Substitutions in an antibody Fv against a GNAT family acetyltransferase

The target was a GNAT family acetyltransferase from Actinomycetes. Its site spanned helices, strands and loops, mixing acidic side chains with exposed tryptophans.

Target sequence: MIVNLRRAAPSDADAVTQVLLRSREESALAVVHTPVEVRRWVGEDLIPGRCTWIALVDERIVGVAAVEDDWLVQHYVVPEAQEHGVGRALLDVAKEHSAGALQIHLYQRNVRAQRFYAAAGFVVTAAGNGEANPDGEPDLVMSWRQE

Starting Fv: VH: EVQLQQSGPELVQPGASVKISCKTSGYTFTNQTYHWVKQSHGKSLEWIGGIFPVIDYTSYKQSFKDKATLTVDKSSSTAYMELNSLTSEDSAVYYCATGTFVYWGQGTLVTVSA VL: DILLTQSPAILSVSPGERVSFSCRASQSSKRGRHWFQQRINGSPRLLIEYVSEIASGIPSRFSGSGSGTDFTLTINSVESEDIADYYCQQRQAGIKTFGSGTKLEIK

Backbone model:
Amino acid sequence: MIVNLRRAAPSDADAVTQVLLRSREESALAVVHTPVEVRRWVGEDLIPGRCTWIALVDERIVGVAAVEDDWLVQHYVVPEAQEHGVGRALLDVAKEHSAGALQIHLYQRNVRAQRFYAAAGFVVTAAGNGEANPDGEPDLVMSWRQE
Amino acid sequence: EVQLQQSGPELVQPGASVKISCKTSGYTFTNQTYHWVKQSHGKSLEWIGGIFPVIDYTSYKQSFKDKATLTVDKSSSTAYMELNSLTSEDSAVYYCATGTFVYWGQGTLVTVSA
Amino acid sequence: DILLTQSPAILSVSPGERVSFSCRASQSSKRGRHWFQQRINGSPRLLIEYVSEIASGIPSRFSGSGSGTDFTLTINSVESEDIADYYCQQRQAGIKTFGSGTKLEIK
Repeated sequence: MIVNLRRAAPSDADAVTQVLLRSREESALAVVHTPVEVRRWVGEDLIPGRCTWIALVDERIVGVAAVEDDWLVQHYVVPEAQEHGVGRALLDVAKEHSAGALQIHLYQRNVRAQRFYAAAGFVVTAAGNGEANPDGEPDLVMSWRQE
Repeated sequence: EVQLQQSGPELVQPGASVKISCKTSGYTFTNQTYHWVKQSHGKSLEWIGGIFPVIDYTSYKQSFKDKATLTVDKSSSTAYMELNSLTSEDSAVYYCATGTFVYWGQGTLVTVSA
Repeated sequence: DILLTQSPAILSVSPGERVSFSCRASQSSKRGRHWFQQRINGSPRLLIEYVSEIASGIPSRFSGSGSGTDFTLTINSVESEDIADYYCQQRQAGIKTFGSGTKLEIK
């Protein structure tokens, strides 16, 4: 599977929205908001306001990663493209185009994601009981720093 | 459209504390990072620190770790910065900003009376 | 600590001229270089992010370039609305540093 990576452009907004919506069960963002709200946010905030990268396989957009400051605020791959290194390729680009530090917010119950980021050099640096997030889920921050 | 509205000017005594607010309005799908920046009269911009509200994750420039405290109230979408033990060197305009510094507040003038 | 030195401190040009702003960092950063405009009595405004990427809503007469420790902001044809102070910024290891600033004046 050959993965192409590039910055998201305004013309990618519909496809990026579909990646987010198709990752719905794993994304609090897609659970809380309607598809119309997600599309508006993608076009007005995510693409123009963040450092947003897309992954393409066979010219189809299958994944997205977005960086705000030191935060990896979006990192999703459509189900059929998972387990093929797309998620890691997006993460590597995010690291490369960061200021040498990245943080990600995760739910503690998401053990698969925690294992993925740990293998990529992230470590837990904070934990919470969930009072600050809309789902009330116990959560944590994992952090990576460039050597 | 995202907008940041800061609290009004402050005239304070040396040794006192001040708490500045920065209220976010407009559409936002996720929590915003809030940065604080100091600008003394006739001088450059100086980053103080930032807070990511989801878990109150903070970072500070070393010189401000004992001077500034960043907090957030998520129910009102408001970020706060408290400056303690004020001296004349703390007289400045203080800005809040979000994200990668795409959106900025209008600034808050703090004057520490001599 | 990272130091960003901008030179010159003041640029004085005529309308329509091309002008370049220089920023030199004490440490290299691959893509952590950004530029801001601040008009008199205004808040800072993001112009260029990640060395050369023009921010949303910024006129195309603005451009950025550079590598290693030396970075440049260019206005291809200066307009009167461009009278402002200009700051570079470096982001490295989670720390944000602003440059000393360059004032643009119109002759």

Residues were numbered sequentially along each chain, not by an antibody scheme. At the start, heavy-chain CDR-H1 lay against target W41, CDR-H2 covered target W71, H105 and V141, and CDR-H3 met target E68. The light chain made salt bridges to target R7, D69 and D70. All structures and binding outcomes here were computed predictions, not measurements.

Round 1 tested heavy-chain Y27D in CDR-H1, which was predicted to lower affinity relative to the baseline, meaning the best design so far. The tyrosine had rested against target R40 and W41 and hydrogen-bonded to the E37 backbone. The variant could not be placed reliably and was dropped. Aspartate probably gave up that packing while bringing negative charge toward an acidic helix.

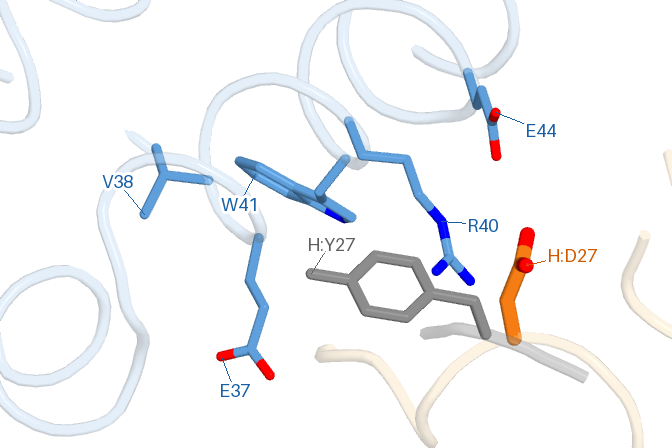
Heavy-chain Y27D laid onto the earlier pose, with the old side chain gray, the new one orange, and target residues including E37, R40 and W41 blue. These views use one predicted model apiece and draw its polar contacts as dashes; the text counts only contacts that most of the models share.

In round 2, the computed effect of heavy-chain T33V on binding was unfavorable. This CDR-H1 threonine had only grazed target E68, D69 and W71, and the valine variant gave no dependable pose. Such faint contacts did not explain the loss. The baseline stood.

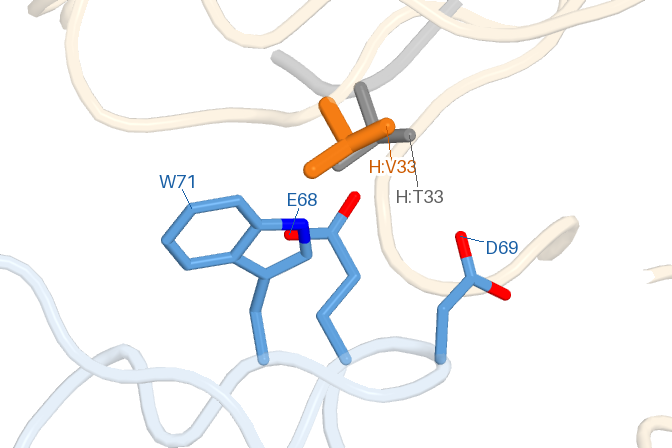
Heavy-chain T33V beside target E68, D69 and W71.

Round 3 combined heavy-chain T33F with light-chain Y50H, and the complex was expected to be less stable. The CDR-L2 tyrosine had touched target C51, but the new contacts were too uncertain to read. Either crowding by phenylalanine near target W71 or loss of the tyrosine's packing could have been responsible. Neither substitution was kept.

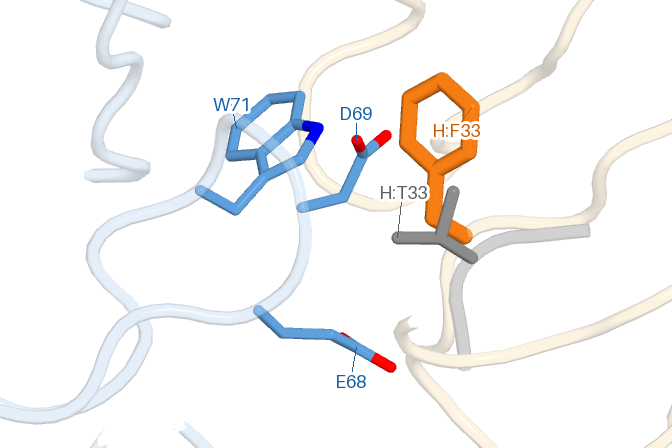
Heavy-chain T33F laid onto the earlier pose, near target E68, D69 and W71.

Round 4 introduced heavy-chain N31S in CDR-H1, predicted to make a tighter binder. The asparagine had brushed target E68, and the serine held no lasting contact, so the benefit was probably indirect. Heavy-chain Q32 and T33 gained hydrogen bonds to target E68 and W71 respectively, although heavy-chain G99 lost its backbone bond to E68. A smaller residue may have let the loop settle differently. N31S entered the baseline.

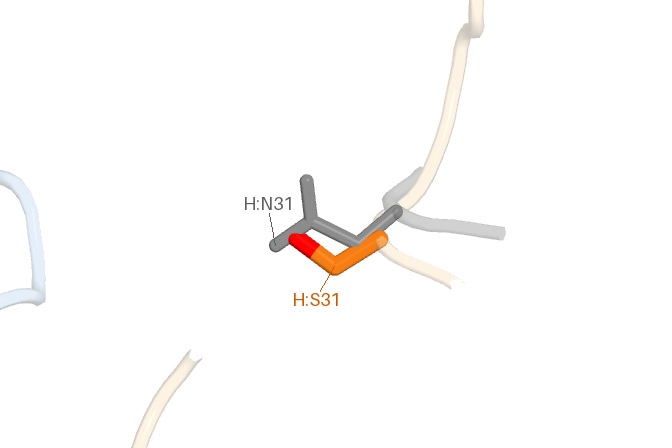
Heavy-chain N31S, with no target residue near enough to draw.

In round 5, the affinity of heavy-chain Q32R was estimated to be higher than the baseline's. The glutamine had hydrogen-bonded to target E68, whereas the arginine formed a salt bridge with target D45. Heavy-chain V2 and Y27 also gained packing along that helix. A long, positive side chain appeared to suit this acidic patch despite the like charge of target R50 nearby. Q32R was carried forward.

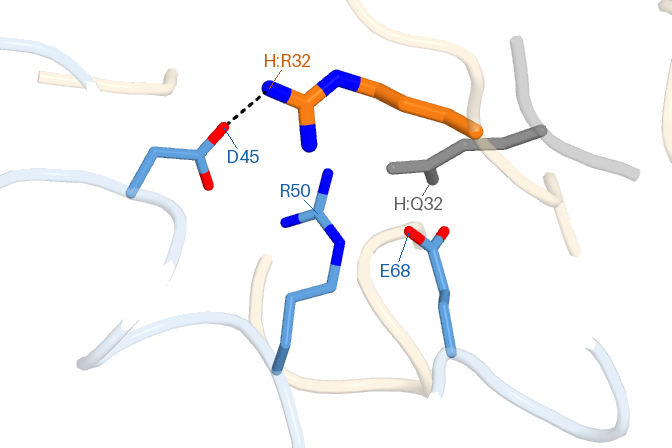
Heavy-chain Q32R among target D45, R50 and E68.

Round 6 swapped in heavy-chain Y27F, and the Fv ended up a weaker binder in the prediction. The tyrosine had lain along target R40, W41, E44 and D45, with a hydrogen bond to E44. Phenylalanine only skimmed D45, and heavy-chain F29 lost its packing against target L29 and H33. The hydroxyl may have been holding the ring in place. Tyrosine was retained.

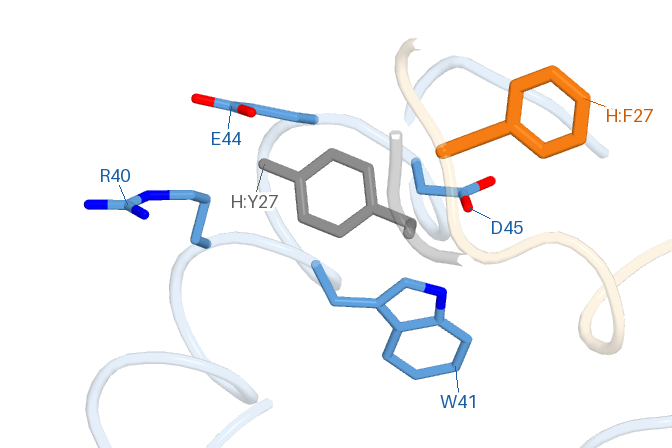
Heavy-chain Y27F beside target R40, W41, E44 and D45.

Round 7 paired heavy-chain S31D and T33V, a variant predicted to enhance affinity. Where serine had scarcely reached the target, aspartate made a salt bridge and a backbone hydrogen bond with target R50, plus a hydrogen bond to Q74. Valine kept the threonine's backbone bond to target E68, lost the other hydrogen bond to it, and nestled against E68, D69 and W71.

T33V alone had been unfavorable in round 2, but on a different baseline, and S31D was never tried alone. The gain therefore belonged to the pair, plausibly through charge pairing and closer packing. Both joined the baseline.

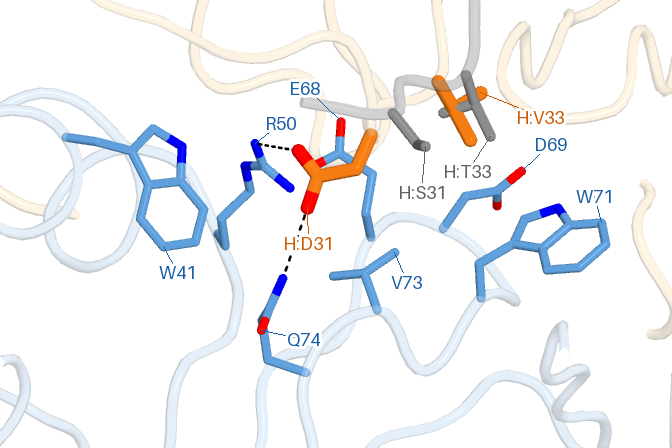
Heavy-chain S31D and T33V with target residues including R50, E68, D69, W71 and Q74.

In round 8, the modelled effect of heavy-chain G99L on binding was strongly unfavorable. This CDR-H3 glycine had bonded to target E68 through its backbone, and with leucine no trustworthy pose emerged. A backbone approaching so closely may have left no room for a bulky side chain, or needed glycine's flexibility. Glycine stayed.

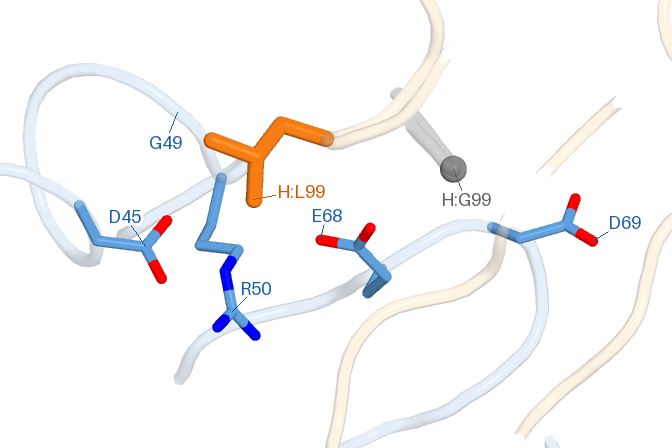
Heavy-chain G99L laid onto the earlier pose, near target D45, G49, R50, E68 and D69.

With heavy-chain V102R in round 9, the complex was expected to be far less stable. The CDR-H3 valine had sat against target G49, and the variant's placement was uncertain. A glycine surface offers mostly backbone, which probably accommodated a compact nonpolar group better than a long, charged one. The substitution was discarded.

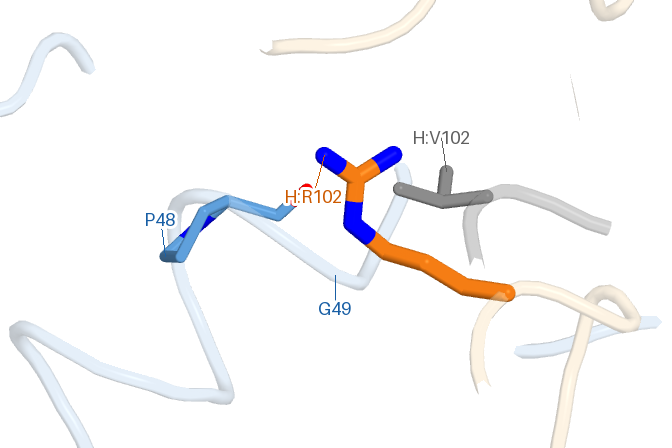
Heavy-chain V102R beside target P48 and G49.

Round 10 tried heavy-chain Y27N, predicted to bind neither tighter nor looser. The tyrosine had contacted target E37, R40, W41 and E44. Asparagine kept only W41, while heavy-chain Y103 gained a hydrogen bond to the target E44 backbone. A ring thus seemed dispensable on this baseline. An uncharged polar group might have been what aspartate and phenylalanine lacked, though they were tested on earlier designs. The baseline was unchanged.

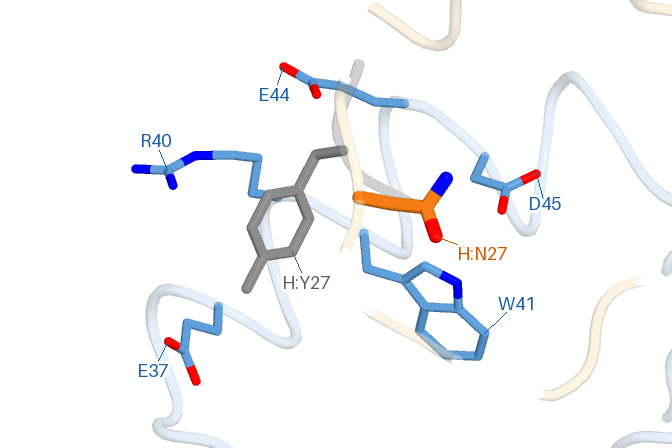
Heavy-chain Y27N with target E37, R40, W41, E44 and D45.

Round 11 combined heavy-chain V54K with light-chain R31L, and affinity was estimated to be close to the baseline's. In CDR-H2, lysine leaned on target H105 as valine had. In CDR-L1, leucine took over the arginine's contact with target H97. Both contacts seemed to depend more on packing than on charge, although opposing effects could have cancelled. Neither substitution was adopted.

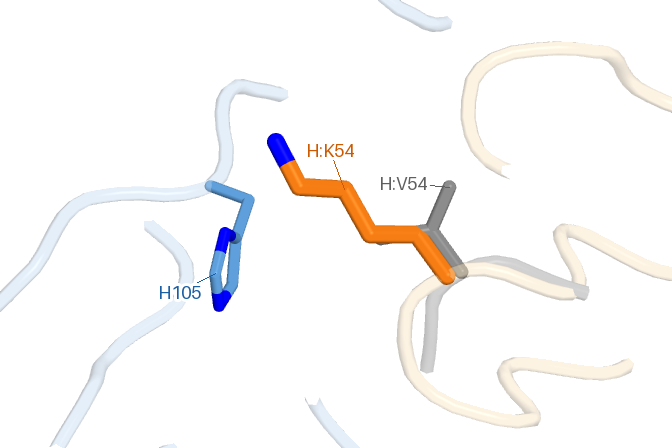
Heavy-chain V54K beside target H105.

Round 12 put heavy-chain Y57I into CDR-H2, giving a much weaker predicted binder. Isoleucine preserved the tyrosine's contact with target W71 and added V141, so the local contacts did not explain the drop. Farther away, heavy-chain Y27 lost contacts with target R40 and E44, and heavy-chain T28 lost its hydrogen bond to target D45. Replacing a flat ring with a branched chain may have shifted how the Fv sat. Tyrosine stayed.

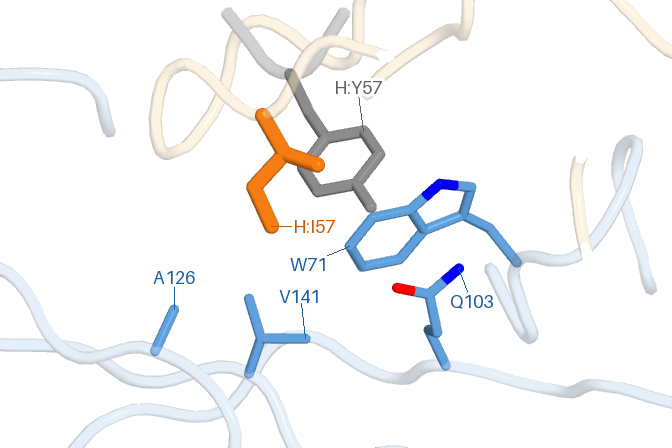
Heavy-chain Y57I with target W71, Q103, A126 and V141.

In round 13, heavy-chain I55T in CDR-H2 was predicted to preserve affinity. The isoleucine had touched target W71 and H105, and threonine kept both while also reaching V141. A smaller, more polar residue with similar branching apparently served about as well on these strands. It was not carried forward.

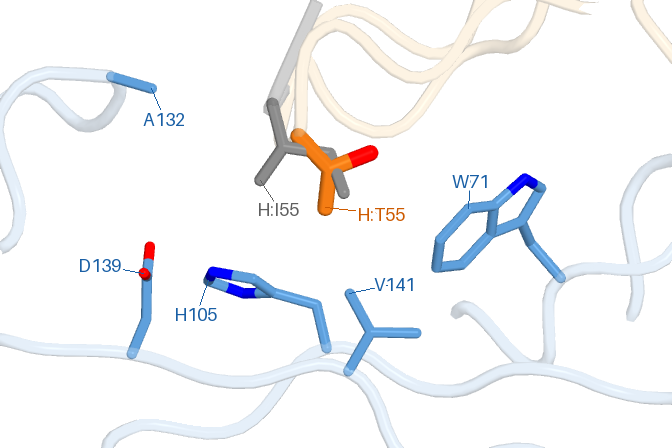
Heavy-chain I55T with target residues including W71, H105 and V141.

In round 14, the computed effect of heavy-chain R32H on binding was strongly unfavorable. The arginine had by then formed salt bridges with both target D45 and E68, and the variant found no convincing pose. Histidine, shorter and mostly uncharged at neutral pH, probably could not span the two carboxylates. Arginine was retained.

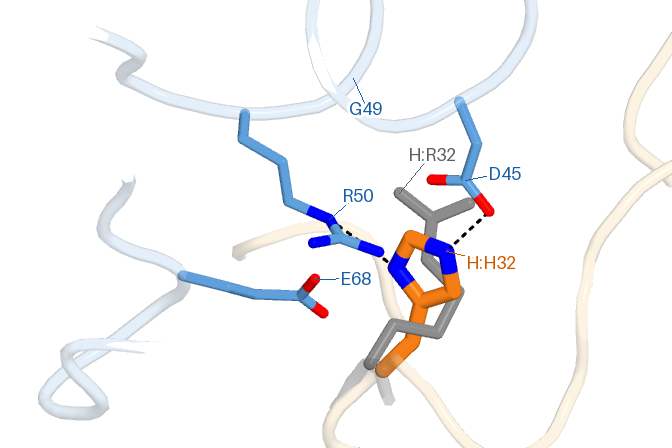
Heavy-chain R32H among target D45, G49, R50 and E68.

With light-chain K96H in round 15, the complex was expected to be much less stable. This CDR-L3 lysine had made a salt bridge to target D69. The variant could not be positioned with confidence, but losing the lysine's reach and charge beside an acidic loop was a likely cause. The baseline stood.

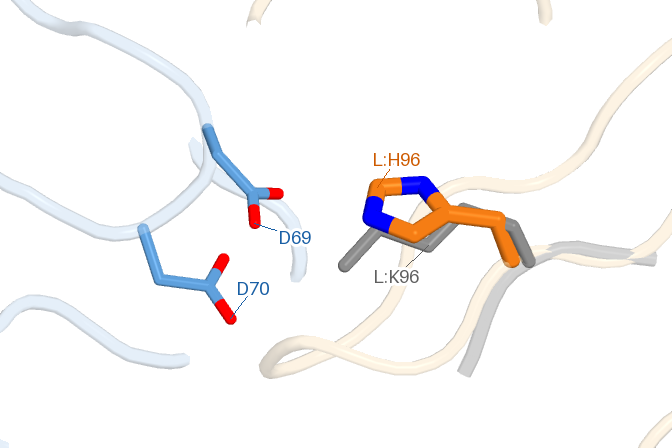
Light-chain K96H laid onto the earlier pose, near target D69 and D70.

Round 16 paired heavy-chain T28N and F52T, predicted to make a far looser binder. In CDR-H1, threonine had hydrogen-bonded to target D45, while asparagine found no stable partner. In CDR-H2, phenylalanine had covered target W71 and V73, and its replacement touched and hydrogen-bonded to W71 but lost V73. Heavy-chain Y57 also came away from target W71. The missing polar anchor, the reduced aromatic cover or both may have mattered. The pair was dropped.

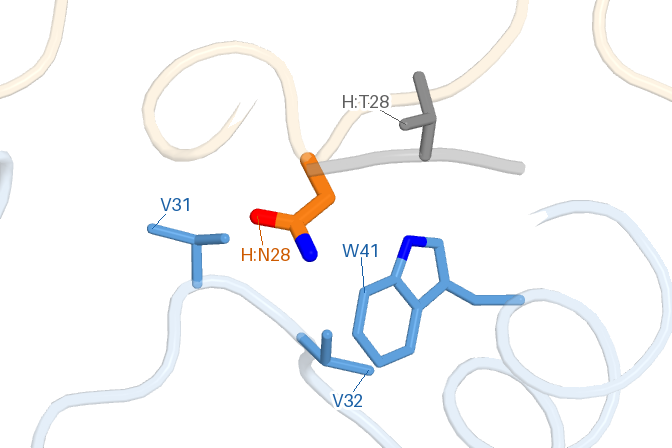
Heavy-chain T28N, with the old binder laid onto the new pose, near target V31, V32 and W41.

In round 17, the affinity of heavy-chain I55F was estimated to be higher than the baseline's. Phenylalanine left the isoleucine's partners, target W71 and H105, and lay across target A126, A127, G128, D139, L140 and V141. Small alanine and glycine residues probably left a shallow strand surface suited to a flat ring. Light-chain Y50 also gained a hydrogen bond to the target H97 backbone. I55F was kept.

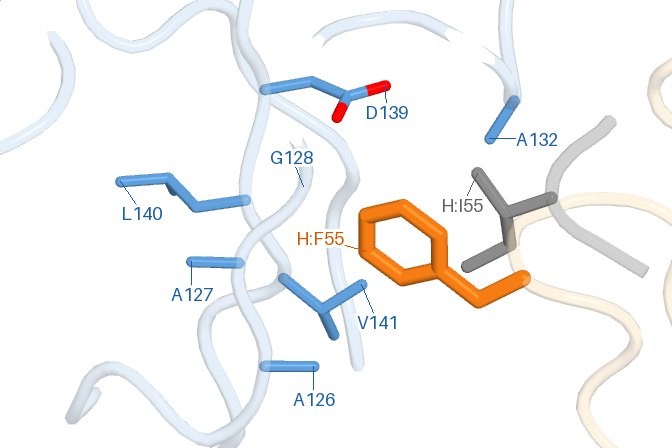
Heavy-chain I55F with target residues including A126, A127, G128, D139, L140 and V141.

The best design overall came from round 17 and was predicted to bind far better than the start, with a confidently modelled interface. It carried heavy-chain N31D (by way of serine), Q32R, T33V and I55F, with the light chain unchanged.

Final Fv: VH: EVQLQQSGPELVQPGASVKISCKTSGYTFTDRVYHWVKQSHGKSLEWIGGIFPVFDYTSYKQSFKDKATLTVDKSSSTAYMELNSLTSEDSAVYYCATGTFVYWGQGTLVTVSA VL: DILLTQSPAILSVSPGERVSFSCRASQSSKRGRHWFQQRINGSPRLLIEYVSEIASGIPSRFSGSGSGTDFTLTINSVESEDIADYYCQQRQAGIKTFGSGTKLEIK

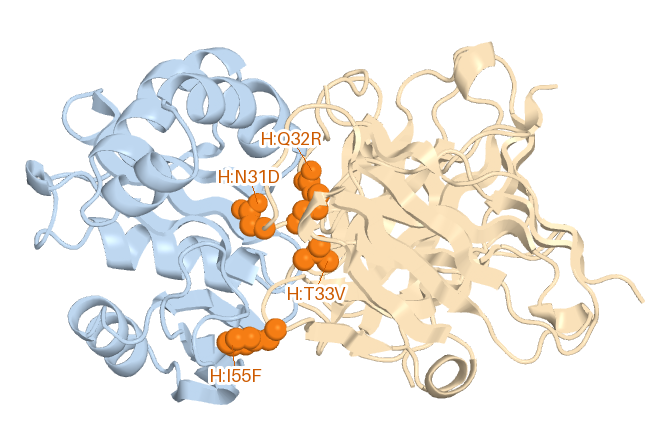
The whole final complex, with the target pale blue, the binder pale orange and side chains that differ from the start as orange spheres.

Taken together, the predictions favored matched charges around the target's polar patch. These were arginine at heavy-chain 32 for target D45 and E68, lysine at light-chain 96 for target D69, and aspartate at heavy-chain 31 for target R50, the last accompanied by valine at heavy-chain 33. On the strands they favored aromatic rings, with heavy-chain F55 over target A126 to G128 and heavy-chain Y57 on target W71. Heavy-chain F52 also covered that tryptophan, though it was never tested alone.

The predictions argued against bulk at heavy-chain G99, a long charged residue at heavy-chain V102, and histidine in place of either basic anchor. Heavy-chain 27 accepted tyrosine or asparagine but fared worse with aspartate or phenylalanine. Heavy-chain 54 and light-chain 31 looked more permissive, at least when changed together.